# Substitutions in a nanobody against a YigZ family protein

The target is a YigZ family protein from Candidatus Marinimicrobia.

Target sequence: MSEVDTFLTIKGDASSLLKGKGSKFIGYISPVQNEQEAKMKLDTVKKKYHDATHNCWAFRVGQGDNIKGLSGDDGEPSGSAGAPMLSVITGADLTNLIVVVTRYFGGTKLGVGGLIRAYGGCVKLLIENATVIEQTITADVTLLVDYPLLSNVLRAASRFKAEVRQDHEEGKALVTVSVRLSEVDKFRSEIVDATGGSVLFR

Starting nanobody, numbered sequentially along the chain: QVQLVESGGGLVQAGGSLRLSCAASGSSFSFDLMGWYRQAPGKQRDFLAVIHGSTVLKYADSVKGRFTISRDNAKNTAYLQMNSLKVEDTAVYYCAAFNFIDLDDDYWGQGTQVTVSS

The two are predicted to dock like this:
Amino acid sequence: MSEVDTFLTIKGDASSLLKGKGSKFIGYISPVQNEQEAKMKLDTVKKKYHDATHNCWAFRVGQGDNIKGLSGDDGEPSGSAGAPMLSVITGADLTNLIVVVTRYFGGTKLGVGGLIRAYGGCVKLLIENATVIEQTITADVTLLVDYPLLSNVLRAASRFKAEVRQDHEEGKALVTVSVRLSEVDKFRSEIVDATGGSVLFR
Amino acid sequence: QVQLVESGGGLVQAGGSLRLSCAASGSSFSFDLMGWYRQAPGKQRDFLAVIHGSTVLKYADSVKGRFTISRDNAKNTAYLQMNSLKVEDTAVYYCAAFNFIDLDDDYWGQGTQVTVSS
């Protein structure tokens, strides 16, 4: 049984522009790794467009059961901006990104349906302009092993094409291996076999 | 050519329920958004609810808790379940469909009458 160990995100920034009934909607999409980074990028956009009527936003970060999605309407009617923006991101199955849509009011009201359409549409264009990429989810396996067995551990890690970090602890090798999430159990079994059980998992 | 056809309207007593349907014809064409609006005599057309895919985005405050929008994307059909109906709910109910990118392409049904009697 394998579990999903990849996710879709974006590479680099992109922008979009929608106009409707005199209003201008400027879209911005950017990769972020966590909520703190998303808030920092949001603040940057708000400073750039400090004279705008609204700077509405949505982000999704994390993977699997740890996905967190949040959005904000920044003075638009509740649910008319952030929610449609987040819904478009979710529908595209994207994570680790923030979108910001900046509105300059043009004197004609769009109504709730018109706002939902414009904010969601601006994000849909952002995704079409962005470069979507797939990334692998990994987990760290940390273990302690006697130095005569270190080469066996490194050979096993190489068979899994895993990144390795080495350190020392009380005369033994402290090894951290970044393994694809779906292969962690198989990797742990391989290490036990390769060391004859002479390993301590941390 | 895309057409939206509403059904399920009629006369109902206050406190009763009705379920409206909106079928989009024109083969397998799919919309980003489907929604419901209503217009009482002498009043402007009012927003009620809108759904994106399977996600409800918003209900109007006047119907929140009483009305439920849903969508069967395979049938290209939207529904409005209306419970606890009030005389004030009497109106012509319109289905609408929109795509995000084509802001000028609005699709509207011809409407179905809902009359709530006391």

Every structure and outcome here comes from computation, and none has been confirmed by experiment.

## D32->E

Is the D32->E variant predicted to bind less well than the starting design, our first reference? No, about as well. In the binder's CDR1, D32 forms a salt bridge with target K124. Glutamate, one carbon longer, keeps that bridge and also rests against the lysine, while binder F100 loses touch with it. Either acid seems to serve, and the reference stands.

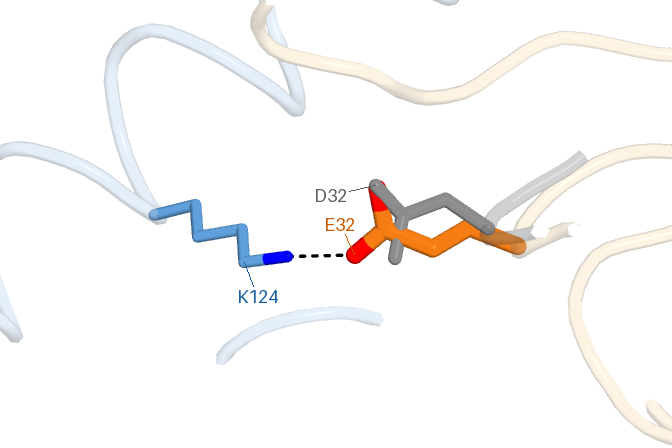
D32->E beside target K124, with the old side chain gray, the new one orange and the target blue, as in all the close-ups. Only one of the repeated predictions is pictured each time, with dashes for its possible hydrogen bonds; a bond that most other predictions lack is treated as absent in the text.

## D105->E

Does predicted binding rise after D105->E? No, it stays flat. This CDR3 residue hydrogen bonds to target R117 through its backbone, which glutamate does equally well, so side-chain length probably matters little. Binder L57 loses its contact with target I116 at no evident cost. We keep D105.

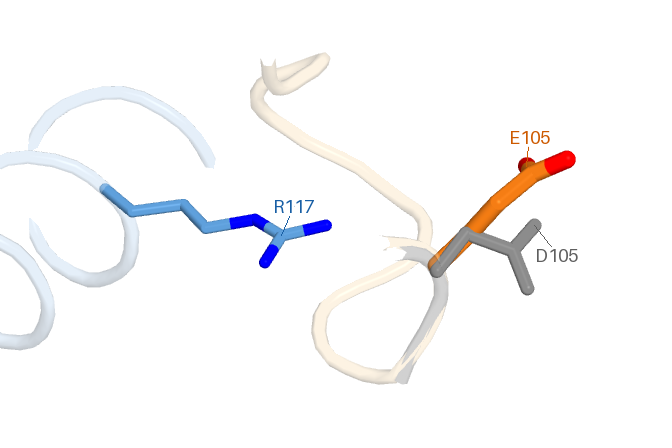
D105->E with target R117.

## I101->L

Would ordering I101->L give us a better binder? Yes, according to the prediction. In CDR3, isoleucine and leucine both lie against K124 and L125 on a target helix, so the contacts do not explain the gain. Leucine branches farther from the backbone and may simply fit this surface more comfortably. I101->L enters the reference.

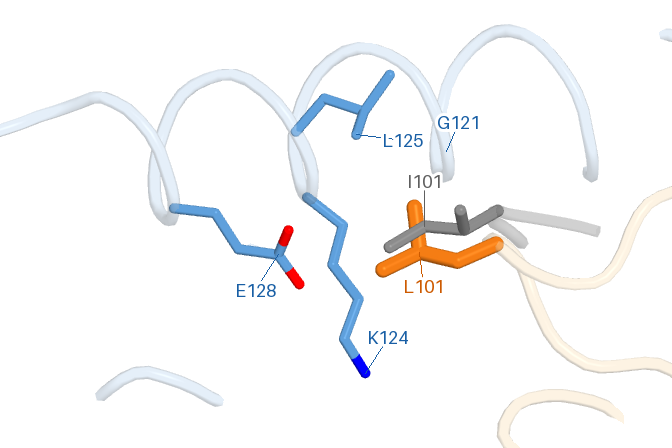
I101->L with target G121, K124, L125 and E128.

## L101->F

Is L101->F bad news for binding? Yes, predicted binding suffers badly. Leucine sits against target K124 and L125, but with phenylalanine the complex can no longer be modelled reliably. Since both aliphatic residues work here, the likely problem is the size and rigidity of the ring. L101 stays.

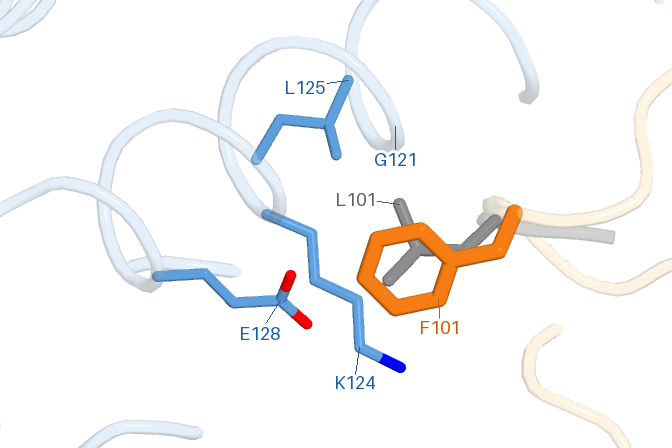
L101->F with target G121, K124, L125 and E128.

## D102->S

Should we expect D102->S to boost binding? No, expect a decline. The backbone of D102, in CDR3, hydrogen bonds to target R117, whereas serine only grazes that arginine. Serine has the same backbone atoms, so the aspartate side chain may help by shaping the loop or attracting the positive charge. We retain D102.

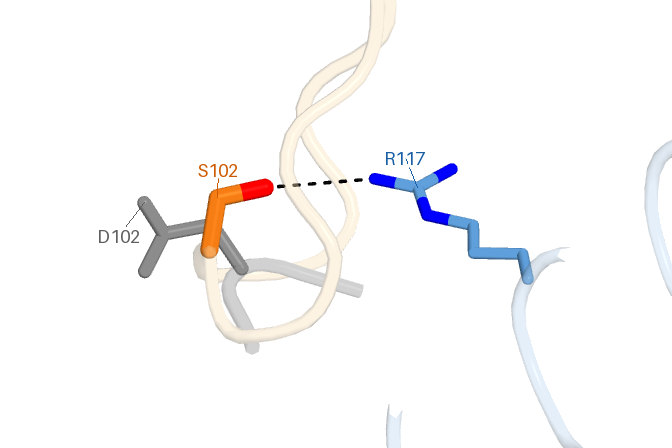
D102->S with target R117.

## F98->W

Does F98->W weaken or strengthen predicted binding? Neither, it holds steady. Both rings at this CDR3 position lie against target R117, a favorable partner for an aromatic face. With tryptophan, binder V50 and K58 lose target I116, and binder L103 loses target L18. The larger ring brings no net benefit, so F98 remains.

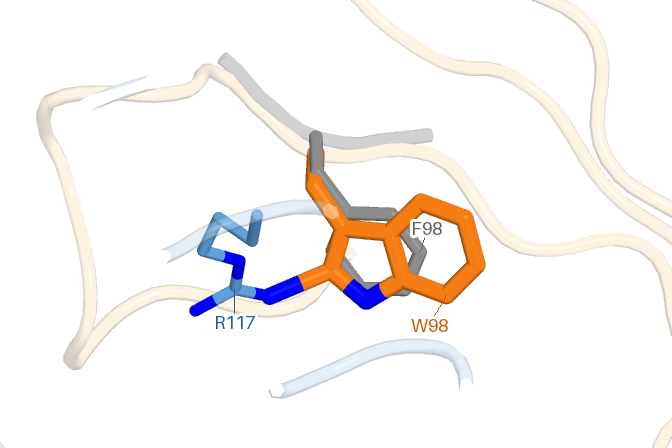
F98->W with target R117.

## G53->L/D105->N

Is the G53->L/D105->N variant predicted to bind less well than the reference? No, it binds better in the model. In CDR2, G53 has no consistent partner, and leucine just brushes target G91. In CDR3, asparagine drops the negative charge of D105 but keeps the backbone hydrogen bond to target R117.

Meanwhile binder V50 and K58 lose target I116, and binder L103 loses target L18. These contacts offer no clear explanation, and neither substitution is tested alone, so we cannot divide the credit. Both are carried forward.

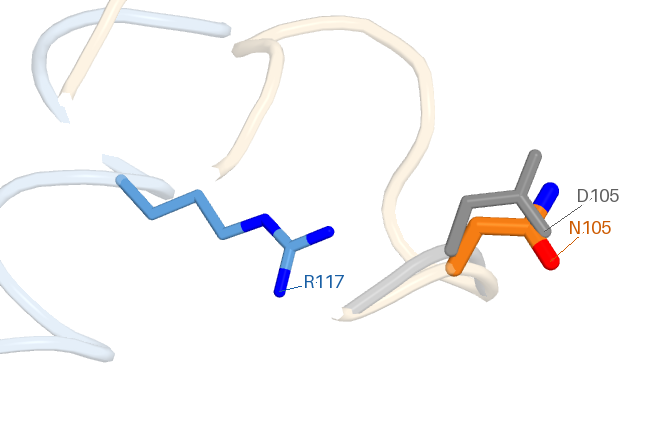
D105->N with target R117.

## K58->G

Does predicted binding rise after K58->G? No, it falls sharply. This CDR2 lysine hydrogen bonds to the backbone of S78 in a target loop and leans on target V112. Glycine keeps neither contact. Lysine probably suits the spot because it combines a long nonpolar stem with a tip that donates hydrogen bonds. K58 stays.

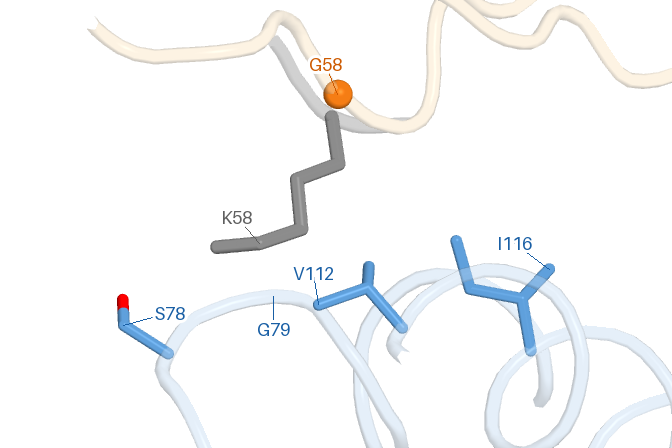
K58->G with target S78, G79, V112 and I116.

## L33->V

Would ordering L33->V give us a better binder? Yes, the prediction is for a better one. In CDR1, L33 presses against target I116 and R117, while the shorter valine only skims I116. However, binder V50 and F100 now reach I116, although binder L101 loses target L125. Trimming one side chain may let its neighbors settle closer to the helix. V33 joins the reference.

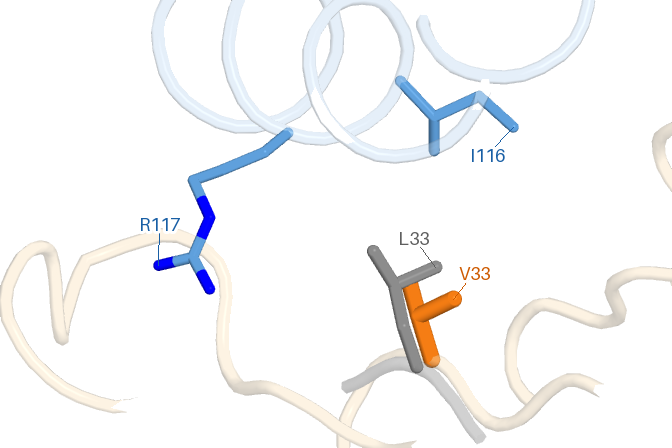
L33->V with target I116 and R117.

## H52->G/D106->L

Is H52->G/D106->L bad news for binding? Yes, predicted binding drops steeply, and no dependable arrangement of the complex emerges. In the reference, H52 in CDR2 hydrogen bonds to target S87 and nestles against S87 and V88, while D106 in CDR3 forms a salt bridge with target R117. Glycine removes the ring and leucine removes the charge. Either loss could be responsible, and we adopt neither substitution.

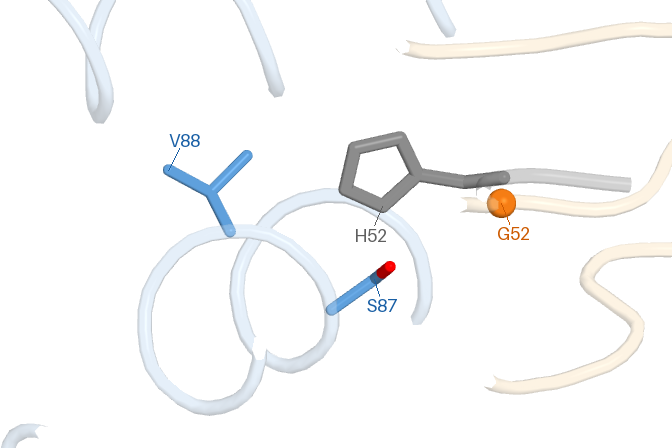
H52->G with target S87 and V88.

## F100->V

Should we expect F100->V to boost binding? No, expect a severe decline. The ring of F100, in CDR3, lies among target V88, I116, R117, G120, G121 and K124. Glycines have no side chains, so they leave room for a ring to sit close to the helix. Valine is hydrophobic too, but probably too small to fill that space, and the model finds no convincing complex. F100 stays.

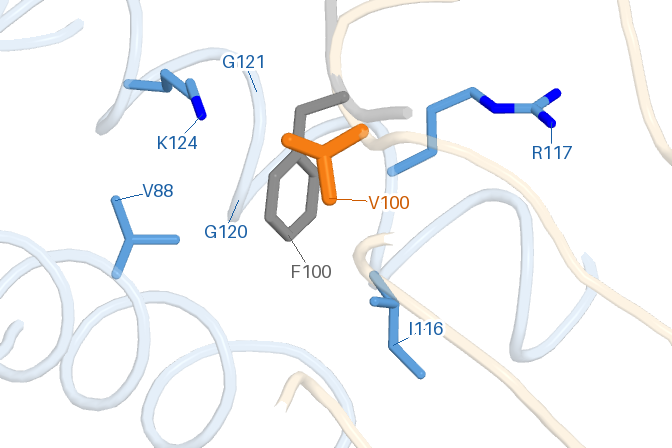
F100->V with target V88, I116, R117, G120, G121 and K124.

## L57->Y/F100->E

Does L57->Y/F100->E weaken or strengthen predicted binding? It weakens it greatly. In CDR2, L57 covers a nonpolar patch of target A83, P84 and I116, where tyrosine makes no lasting contact. Glutamate at binder position 100 still touches target R117, G121 and K124 and gains a salt bridge with K124, but gives up V88, I116 and G120.

The nanobody also shifts: its H52 leaves target S87 and V88 for P84 and I116, and its V33 meets target R117. The new salt bridge apparently cannot make up for what is lost, though we cannot separate the two substitutions. The reference is unchanged.

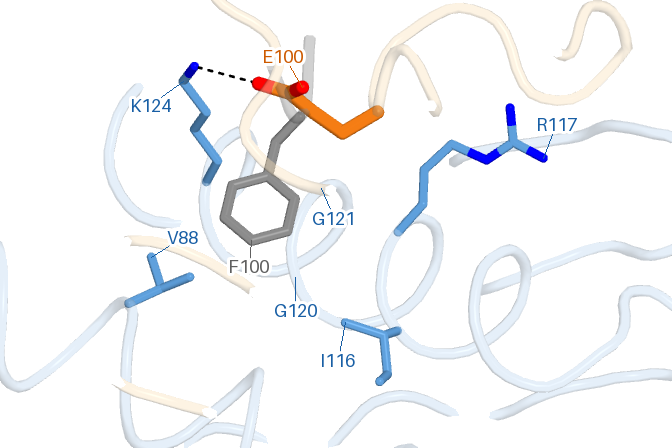
F100->E with target V88, I116, R117, G120, G121 and K124.

## D32->N

Is the D32->N variant predicted to bind less well than the reference? Yes, far less well. Asparagine is nearly the same shape as aspartate but neutral, and the CDR1 salt bridge to target K124 disappears. A new backbone hydrogen bond from binder L103 to target R117 does not compensate. Because glutamate was tolerated earlier, the negative charge seems to be what matters. We keep D32.

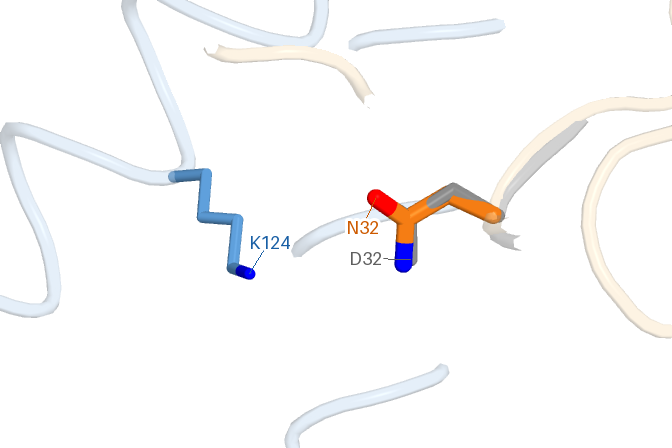
D32->N with target K124.

## D32->E/T55->P

Does predicted binding rise after D32->E/T55->P? No, it falls a long way. E32 preserves the salt bridge to target K124, and binder L103 gains a backbone hydrogen bond to target R117. In CDR2, T55 rests on target S87, which proline hardly reaches.

Proline also restricts the backbone and may distort the loop. It is the likelier culprit, since D32->E alone was neutral, although that was in an earlier reference. Neither substitution is kept.

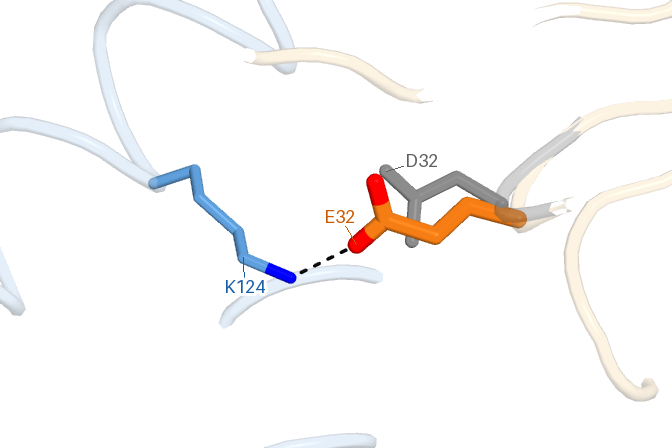
D32->E with target K124.

## N99->F

Would ordering N99->F give us a better binder? No, the prediction is for an equivalent one. In the reference this CDR3 asparagine makes only glancing contact with target R117, and phenylalanine finds no regular partner. Binder L103 gains a backbone hydrogen bond to R117, to no net effect. Hydrophobic bulk seems to add little without a surface to meet, and N99 remains.

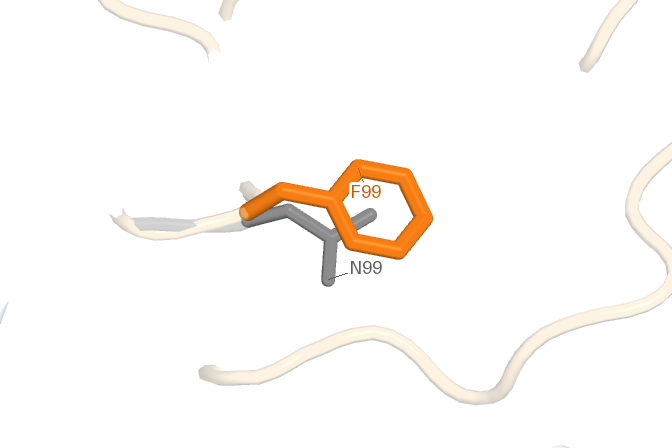
N99->F, with no target residue close enough to be drawn.

## F100->G/D102->E

Is F100->G/D102->E bad news for binding? Yes, predicted binding suffers heavily, and the complex is too uncertain to read new contacts from. Glycine removes the CDR3 ring that lies over target G120, G121 and their neighbors. Glutamate lengthens D102, whose backbone hydrogen bonds to target R117. The result with F100->V makes the missing ring a plausible cause, but D102->E is never tested alone. We take neither forward.

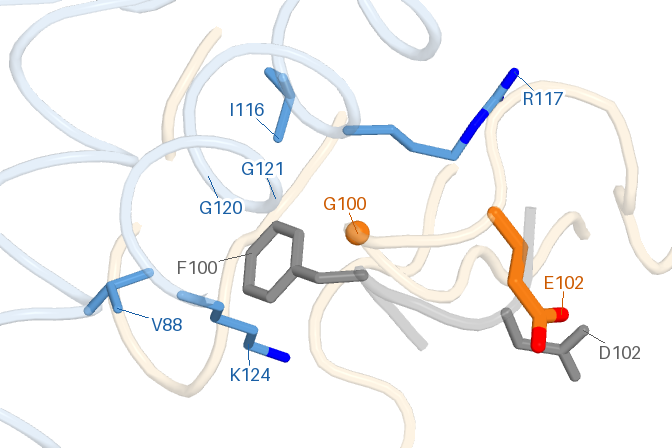
F100->G/D102->E with target V88, I116, R117, G120, G121 and K124.

## What this target wants from a binder

The best design carries L33->V/G53->L/I101->L/D105->N. Its interface is modelled with confidence, and it is predicted to bind far better than the starting nanobody.

Final sequence: QVQLVESGGGLVQAGGSLRLSCAASGSSFSFDVMGWYRQAPGKQRDFLAVIHLSTVLKYADSVKGRFTISRDNAKNTAYLQMNSLKVEDTAVYYCAAFNFLDLDNDYWGQGTQVTVSS

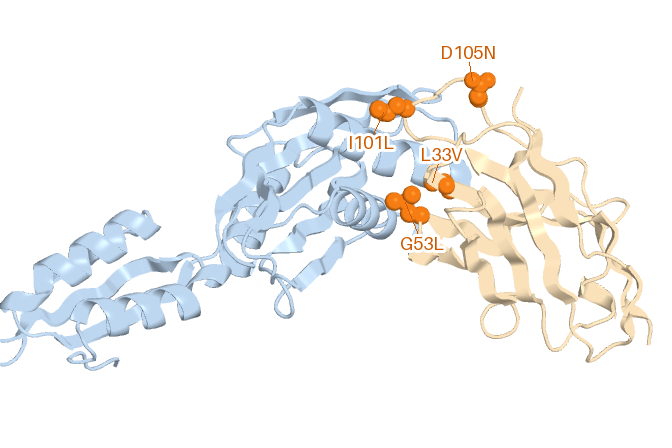
The whole final complex, with the target pale blue, the binder pale orange and the side chains that differ from the start as orange spheres.

The predictions favor a binder that covers the target's helical surface with nonpolar side chains and pairs its positive charges with acids. The best-supported features are phenylalanine at binder position 100 over target G120 and G121, an acid at 32 facing target K124, and lysine at 58 reaching target S78 and V112. Around target R117, they favor an aromatic ring at binder position 98 and aspartate over serine at 102. Close fit appears to matter more than bulk, with leucine preferred at 101 and valine at 33.

Binder H52 and T55 against target S87, L57 on the nonpolar patch, and D106 paired with target R117 also look worth preserving, though each was changed only as part of a pair. The same caution applies to the benefit of L53 and N105. Binder position 99 appears more permissive.

The predictions argue against shrinking F100, neutralizing D32, removing the K58 side chain or placing phenylalanine at 101, and less certainly against proline at 55.